# Editing a nanobody against a fungal cytochrome b5 heme-binding domain-containing protein

The target is a cytochrome b5 heme-binding domain-containing protein from fungi.

Target sequence: MMEPTTKPTHPPKDDPISVDDLKQFDGSDESKPVYVAVKGDIFDVSPKREMYAPGKGYHIFAGKDGSRGLGMSSLKPEDAVSDYSTLDDKQLKVLNDWHAYYTKRYNIVGKVVQS

Starting nanobody, numbered sequentially rather than by an antibody scheme: QVQLVESGGGLVQPGGSLRLSCAASGFSPSDSIYQNKGWFRQAPGQGLEAVAAINGDGSETYYADSVKGRFTISRDNSKNTLYLQMNSLRAEDTAVYYCAALLFLSGDLLEHAEYWGQGTLVTVSS

Predicted structure:
Amino acid sequence: MMEPTTKPTHPPKDDPISVDDLKQFDGSDESKPVYVAVKGDIFDVSPKREMYAPGKGYHIFAGKDGSRGLGMSSLKPEDAVSDYSTLDDKQLKVLNDWHAYYTKRYNIVGKVVQS
Amino acid sequence: QVQLVESGGGLVQPGGSLRLSCAASGFSPSDSIYQNKGWFRQAPGQGLEAVAAINGDGSETYYADSVKGRFTISRDNSKNTLYLQMNSLRAEDTAVYYCAALLFLSGDLLEHAEYWGQGTLVTVSS
């Protein structure tokens, strides 16, 4: 496994953050962090903002929980949704491995809650 | 320790064929996000370009327009080996060819590529 270039600086937090509030952290506002939610855990991906900013390759995941798309290995915007109940066992393993990938690299700053 | 090693490059005349191999080792079951693989090339004085890519079970492929119909990507998962069959080679195919793991099979493939091999040189010349 390639060694991460970033790593968490504090233990995971479980602060509730609503779906609507999460949208503000999509990389469009340079004064705010960039957040990506995976399986309901919110990761601060600001150390890699250049990948998540508008017009960048991973922007479709910024400011939301796009877990289905991660499990599908898909960059289609329509797949970047939180409901991953449609994933088969192989795709669910991919999603879980993405969660581990994010956990090794970024702080968990909260959990997604319904608005 | 993850490693990708290319082989099979060499000097070939225009119209000839070569088969490149990429031996993968050190990927664990927890590396499922790296199941996609691709071939890239860099011609003298040029940037890297994606040539072909394939998903984990081989059911989806991508080819650059410049190589469609001439190159075939394949994989043998029992040997953890990726292949590129290059037929009808042209002078403009001269490049160093690299294999890499891909996080996604769409979008800008170069942006999603990790675990690069060291490359193998293909020279197409009379």
């Amino acid at each position: 496994m390639m060694e991460p270039t970033t790593k968490p600086t504090h233990p995971p937090k479980d602060d509730p953050i609503s779906v609507d509030d999460l949208k503000q952290f999509d990389g469009s506002d340079e004064s705010k962090p960039v957040y990506v939610a995976v399986k309901g855990d919110i990761f601060d991906v600001s150390p890699k903002r250049e990948m998540y900013a508008p017009g960048k390759g991973y922007h479709i995941f910024a400011g939301k929980d796009g877990s289905r798309g991660l499990g599908m290995s898909s960059l289609k915007p329509e797949d970047a949704v939180s409901d991953y109940s449609t994933l088969d066992d192989k795709q669910l393993k991919v999603l879980n491995d993405w969660h581990a990938y994010y956990t090794k690299r970024y702080n968990i700053v909260g959990k997604v809650v319904q608005s | 320790q993850v490693q990708l090693v290319e082989s099979g490059g060499g000097l070939v005349q225009p119209g000839g064929s070569l088969r490149l191999s990429c031996a993968a080792s050190g990927f664990s079951p927890s590396d499922s996000i790296y199941q996609n693989k691709g071939w890239f090339r860099q011609a003298p004085g040029q940037g890297l370009e994606a040539v072909a890519a394939i998903n984990g079970d081989g059911s989806e492929t991508y080819y650059a327009d410049s190589v469609k119909g001439r190159f075939t990507i394949s994989r043998d998962n029992s040997k953890n080996t990726l292949y590129l069959q290059m037929n009808s080679l042209r002078a403009e195919d001269t490049a160093v060819y690299y294999c890499a793991a891909l996080l996604f099979l769409s979008g800008d493939l170069l942006e999603h590529a990790e675990y690069w091999g060291q490359g193998t040189l293909v020279t197409v010349s009379s």

All structures and binding outcomes here are computed predictions, not experimental measurements.

## Design 1: I33Y

What happens when the binder's Ile33, in CDR1, becomes tyrosine?

Result: A large predicted loss. In the parent, the best design so far, Ile33 rests against Asp97, Trp98 and Tyr101 on a target helix. With tyrosine the model cannot place the binder reliably, perhaps because the ring is too bulky there.

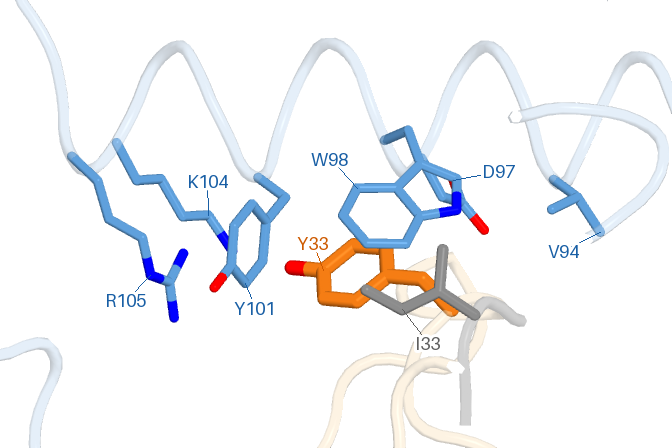
I33Y with target Asp97, Trp98 and Tyr101; the old side chain is gray, the new one orange and the target's residues blue. Only one of the repeated predictions is pictured each time, with dashes for its possible hydrogen bonds; the text counts only contacts that most of the models share.

## Design 2: S32K

How does lysine fare in place of the binder's neighboring Ser32?

Result: The edit is predicted to be strongly deleterious. Ser32 touches target Val94 and hydrogen-bonds to target Asp97 through both backbone and side chain. Lysine might seem a natural partner for aspartate, but it yields no dependable bound structure, suggesting that a short side chain matters more than opposite charge.

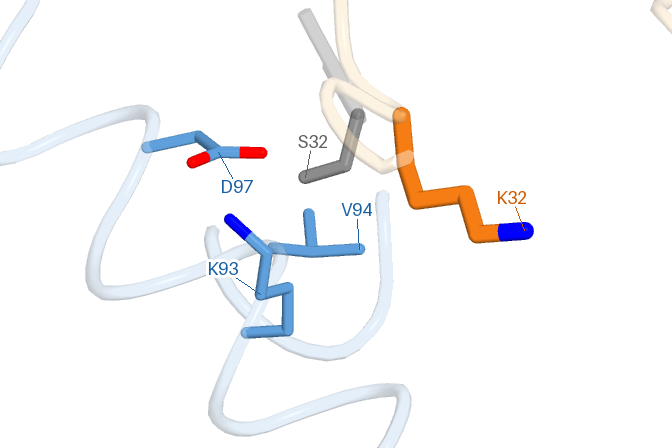
S32K with target Lys93, Val94 and Asp97.

## Design 3: I33F

What does phenylalanine, a ring without tyrosine's hydroxyl, do at binder position 33?

Result: By the model, this design is far less likely to bind. Isoleucine's fit against target Asp97, Trp98 and Tyr101 again gives way to an uncertain placement, so the hydroxyl alone is unlikely to explain design 1.

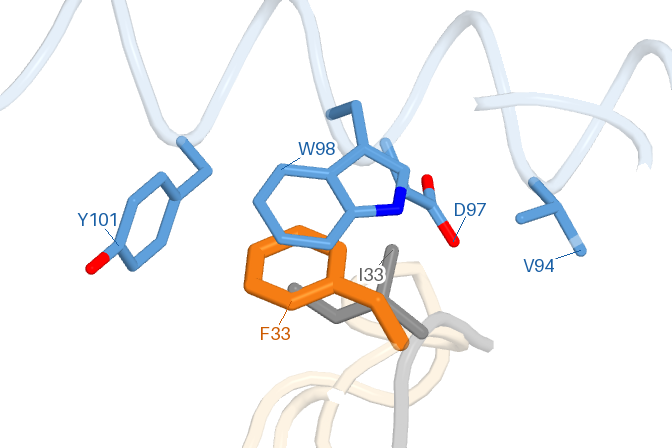
I33F with target Val94, Asp97, Trp98 and Tyr101.

## Design 4: S106I

In CDR3, what follows from turning the binder's Ser106 into isoleucine?

Result: The modelled interaction gets weaker. Serine only grazes target Leu75, whereas isoleucine settles against it. Binder Leu103 also reaches target Tyr101, and binder Glu114 forms a salt bridge with target Arg105. However, binder Phe104 loses target Ser74, so the added contacts may come at the price of a shifted loop.

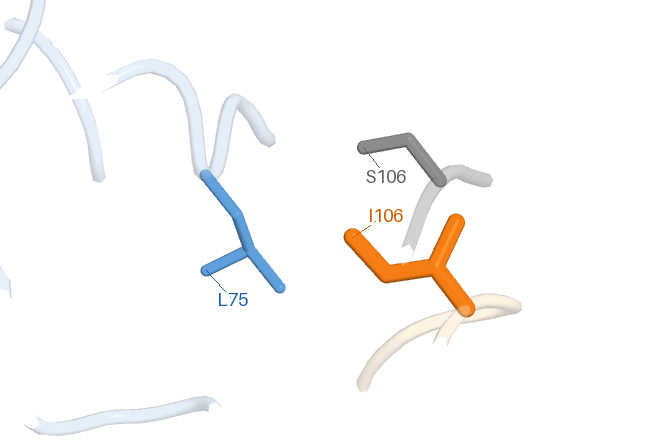
S106I with target Leu75.

## Design 5: S32H

How does histidine compare with serine at binder position 32?

Result: The design is predicted to bind more weakly. Histidine keeps the contact with target Val94 and the hydrogen bonds to Asp97, and also leans on target Lys93 and Asp97. Elsewhere, binder Glu111 leaves target Met51. The local contacts do not explain the loss.

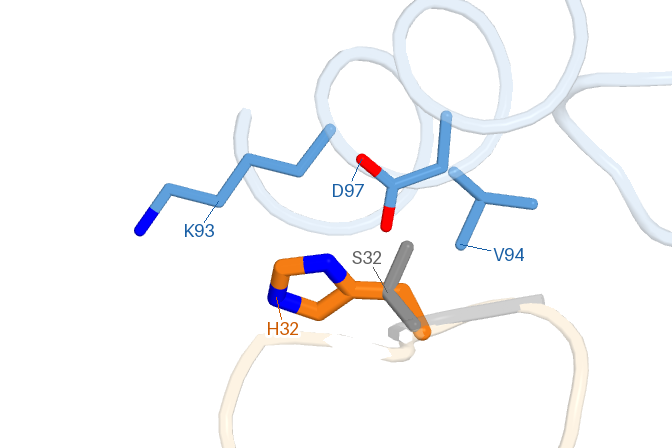
S32H with target Lys93, Val94 and Asp97.

## Design 6: I33W

What if the binder's Ile33 becomes tryptophan?

Result: The modelled interaction gets much weaker. Where isoleucine lies against target Asp97, Trp98 and Tyr101, the largest aromatic side chain gives no trustworthy complex. The likely lesson is that this patch suits a compact aliphatic group better than a ring.

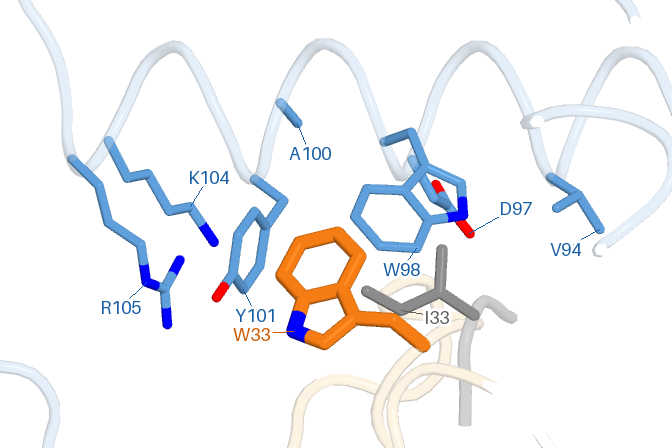
I33W with target Asp97, Trp98, Tyr101 and their neighbors.

## Design 7: F104T

What is the effect of threonine in place of the binder's Phe104, in CDR3?

Result: The predicted loss is large. Phe104 nestles among target Tyr58, Phe61, Ser73, Ser74, Leu75 and Trp98, bridging loops and helices. With threonine the binder has no well-defined position, presumably because a small polar side chain cannot fill this largely hydrophobic pocket.

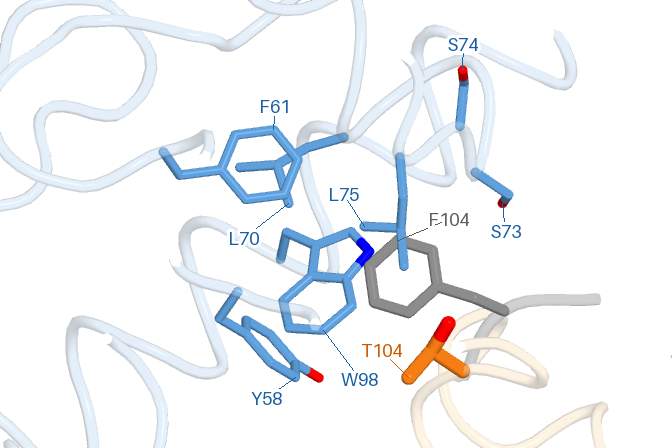
F104T with target Tyr58, Phe61, Leu70, Ser73, Ser74, Leu75 and Trp98.

## Design 8: L103P

How does CDR3 respond when the binder's Leu103 becomes proline?

Result: The edit is predicted to be neutral and is not kept. Proline touches target Trp98 just as leucine does, so the loop appears to tolerate a more constrained backbone here.

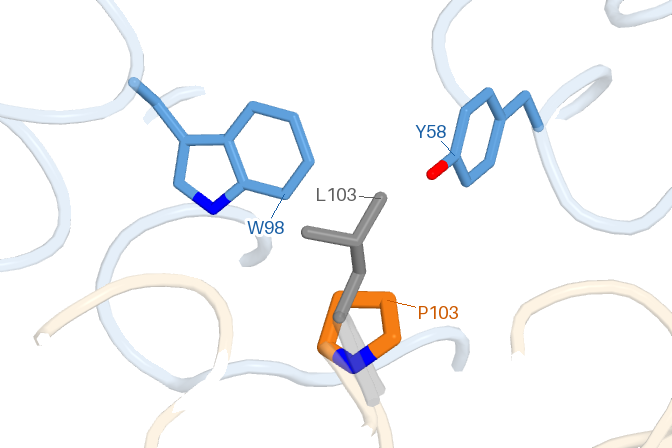
L103P with target Tyr58 and Trp98.

## Design 9: S32Y

What does tyrosine do in place of the binder's Ser32?

Result: It is predicted to be deleterious. The ring spreads over target Lys93, Val94 and Asp97 and the backbone hydrogen bond survives, but the side-chain bond to Asp97 disappears. Binder Ile33 gains target Val94, while binder Glu111 loses target Met51. Taken with lysine and histidine, this suggests that the site prefers a small hydrogen-bond donor.

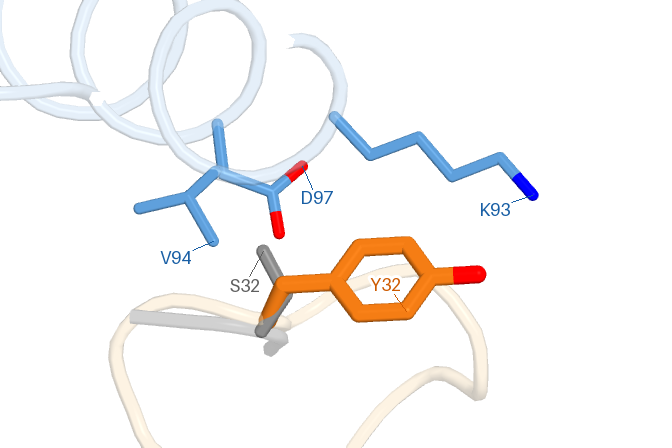
S32Y with target Lys93, Val94 and Asp97.

## Design 10: S30R

What comes of giving CDR1 a positive charge, with arginine for the binder's Ser30?

Result: Predicted binding is about unchanged, and the parent stays. Serine only brushes target Lys93 and Asp97. Arginine ends up near target Lys104, another positive charge, with no evident net cost.

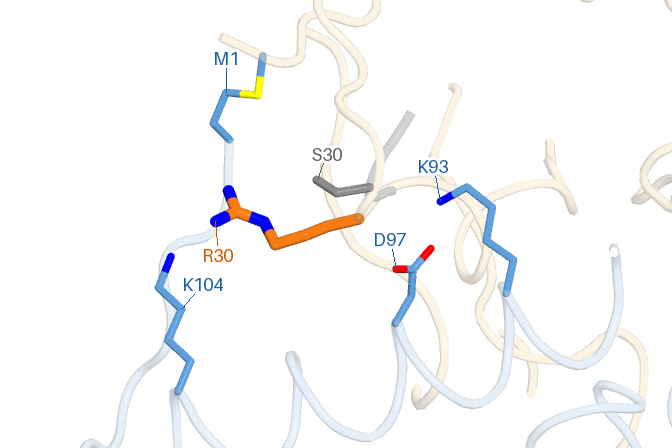
S30R with target Met1, Lys93, Asp97 and Lys104.

## Design 11: L103D

What about a negative charge in CDR3, with aspartate for the binder's Leu103?

Result: The prediction is neutral, so the starting design remains the parent. Aspartate keeps the contact with target Trp98, and both touches and hydrogen-bonds to target Tyr58. Binder Glu111 trades target Met51 for a hydrogen bond to the backbone of target Gly57, which binder His112 now touches too. The cost of partly burying a charge may offset these additions.

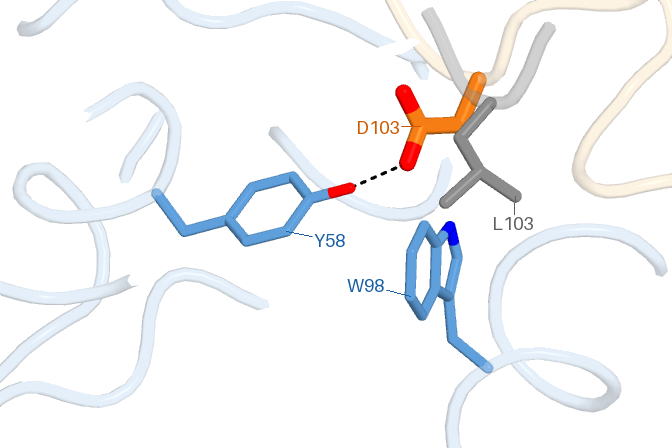
L103D with target Tyr58 and Trp98.

## Design 12: D31M

What happens when the binder's Asp31, in CDR1, becomes methionine?

Result: A predicted gain, and this design becomes the parent. Aspartate sits at the fringe of target Asp97, whereas methionine lies against target Met1. Binder Asn36 gains a hydrogen bond to target Ser73, and binder Glu111 loses target Met51. The benefit could come from the new contacts or from removing an acid near another acid.

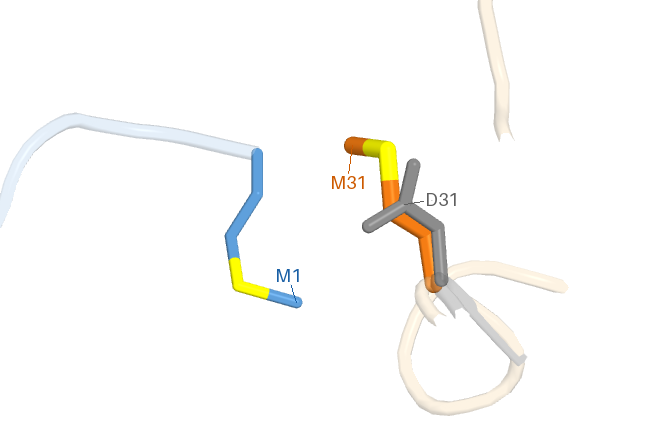
D31M with target Met1.

## Design 13: I33Y

With D31M in place, how does tyrosine fare at binder position 33?

Result: The design is predicted to bind more weakly than its parent, so Ile33 stays. This time tyrosine is placed against the same target residues as isoleucine, Asp97, Trp98 and Tyr101, but binder Tyr115 loses a hydrogen bond to the backbone of target Met2. Making room for the ring may disturb the fit elsewhere.

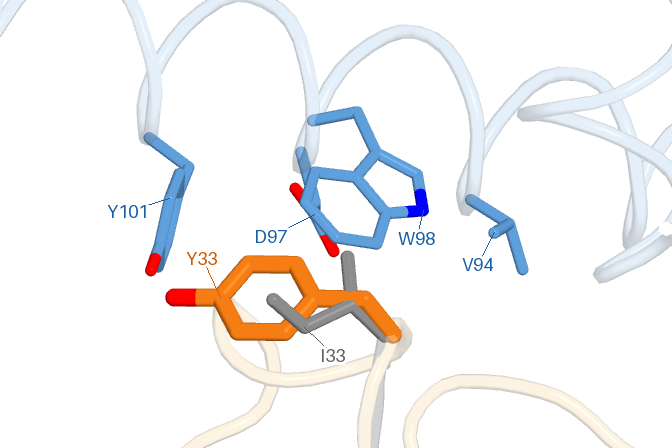
I33Y with target Val94, Asp97, Trp98 and Tyr101.

## Design 14: L105I

What is the effect of exchanging the binder's Leu105, in CDR3, for its isomer isoleucine?

Result: The edit is predicted to be beneficial and joins D31M in the parent. Leucine skims target Ser73, and isoleucine has no consistent contact with the target. Binder His112, however, gains a hydrogen bond to target Tyr58. The effect is probably indirect, with the β-branched side chain influencing the shape of CDR3.

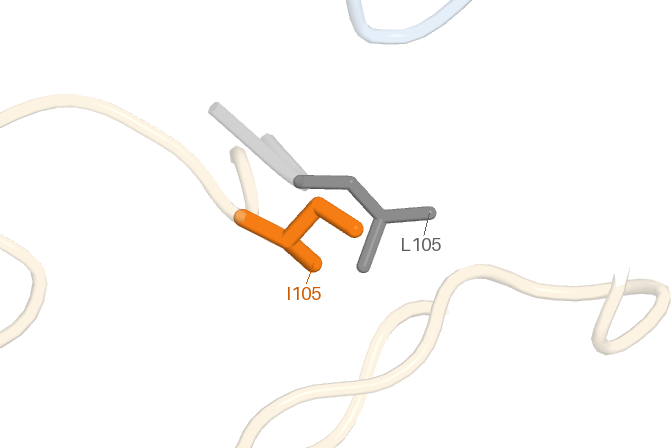
L105I, with no target residue close enough to draw.

## Design 15: P29S

What changes when the binder's Pro29, in CDR1, becomes serine?

Result: By the model, binding is about as likely as before, and proline is retained. Either residue hydrogen-bonds to target Lys93 through the backbone, which may be why the side chain makes little difference.

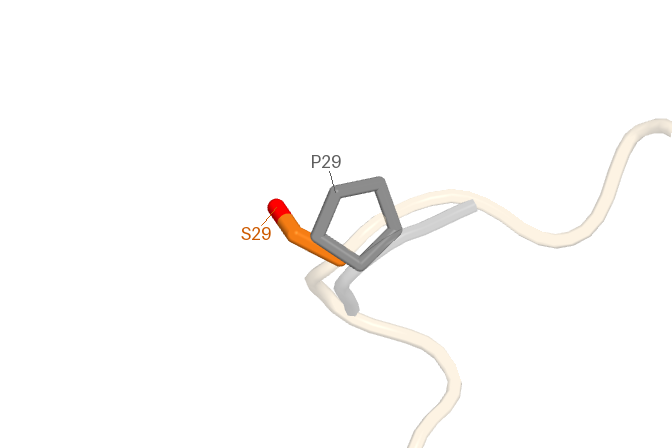
P29S, with no target residue near enough to show.

## Design 16: N36H

How does histidine do in place of the binder's Asn36, in CDR1?

Result: The modelled interaction gets stronger, and N36H is carried forward with D31M and L105I. In the current parent, Asn36 makes only marginal contact with target Ser73. Histidine both hydrogen-bonds to that serine and rests against it, plausibly because its ring spans the gap better.

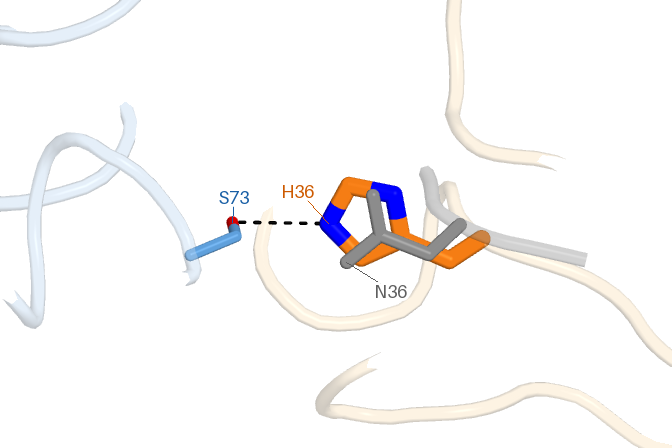
N36H with target Ser73.

## Design 17: G107E

What follows if the binder's Gly107, in CDR3, becomes glutamate?

Result: A predicted loss, and glycine stays. Neither residue makes lasting contact with the target, so contacts offer no explanation. The loop may depend on glycine's backbone freedom.

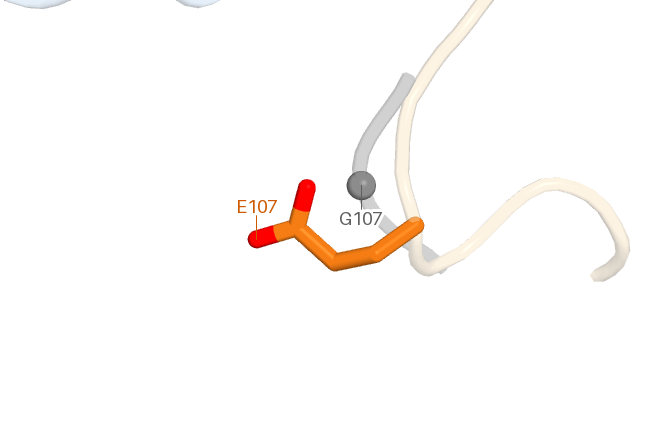
G107E, with no target residue close enough to appear.

## Design 18: Q35R

What does arginine do in place of the binder's Gln35, in CDR1?

Result: The model makes this design less likely to bind, and the edit is dropped. Glutamine lightly touches target Val94, while arginine finds no stable partner on the target. So small a contact change leaves the cause unclear.

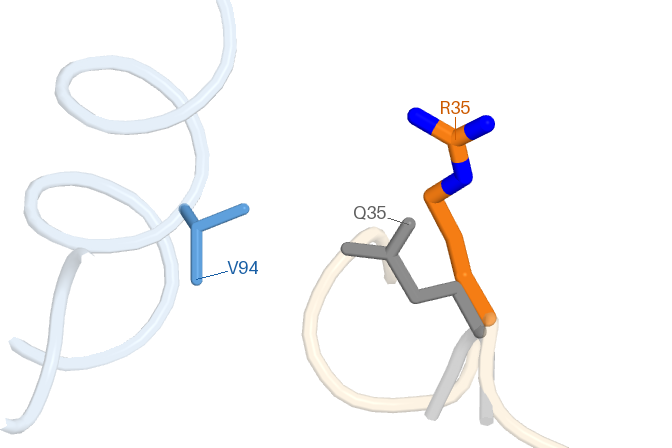
Q35R with target Val94.

## The final design: D31M, L105I and N36H

The best design overall carries D31M, L105I and N36H. It is predicted to bind much more tightly than the start, and its interface is modelled with confidence.

Final sequence: QVQLVESGGGLVQPGGSLRLSCAASGFSPSMSIYQHKGWFRQAPGQGLEAVAAINGDGSETYYADSVKGRFTISRDNSKNTLYLQMNSLRAEDTAVYYCAALLFISGDLLEHAEYWGQGTLVTVSS

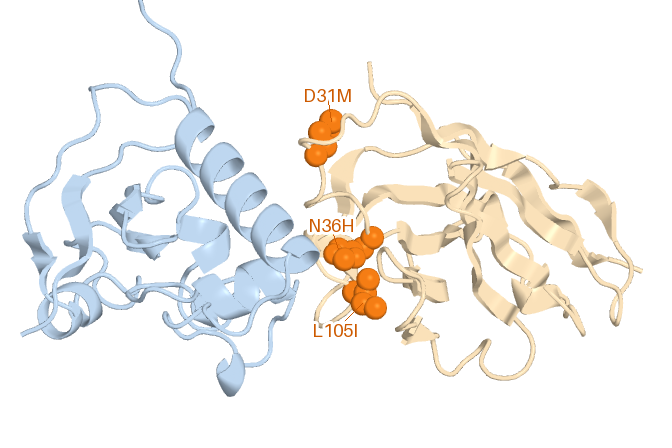
The whole final complex, with the target pale blue, the binder pale orange and the side chains from D31M, L105I and N36H as orange spheres.

## What this target wants from a binder

The predictions favor a binder anchored through both CDR1 and CDR3. In CDR1, they favor a small hydrogen-bonding serine at position 32, facing target Asp97, and a compact aliphatic isoleucine at 33, against target Asp97, Trp98 and Tyr101. Binder position 29 adds a backbone hydrogen bond to target Lys93 with either proline or serine, and histidine at binder position 36 engages target Ser73.

In CDR3, they favor the aromatic ring of Phe104 in the pocket formed by target Tyr58, Phe61, Ser73, Ser74, Leu75 and Trp98. Binder His112 supports it by hydrogen-bonding to target Tyr58 and touching target Leu75. Binder position 103 meets target Trp98 and accepts leucine, proline or aspartate. The contact between binder Glu111 and target Met51 is present in the final design, but comes and goes without tracking the outcomes.

The predicted gains all arise at binder positions that previously had only glancing contact. Besides His36, the model prefers methionine to aspartate at 31 and isoleucine to leucine at 105, although neither is among the final design's main contacts.

The predictions argue against aromatic rings at binder position 33, larger side chains at 32 and a small polar replacement for Phe104, as well as S106I, G107E and Q35R. They favor preserving the anchors and adjusting the residues around them, and they show that added contacts alone do not guarantee a stronger modelled interaction.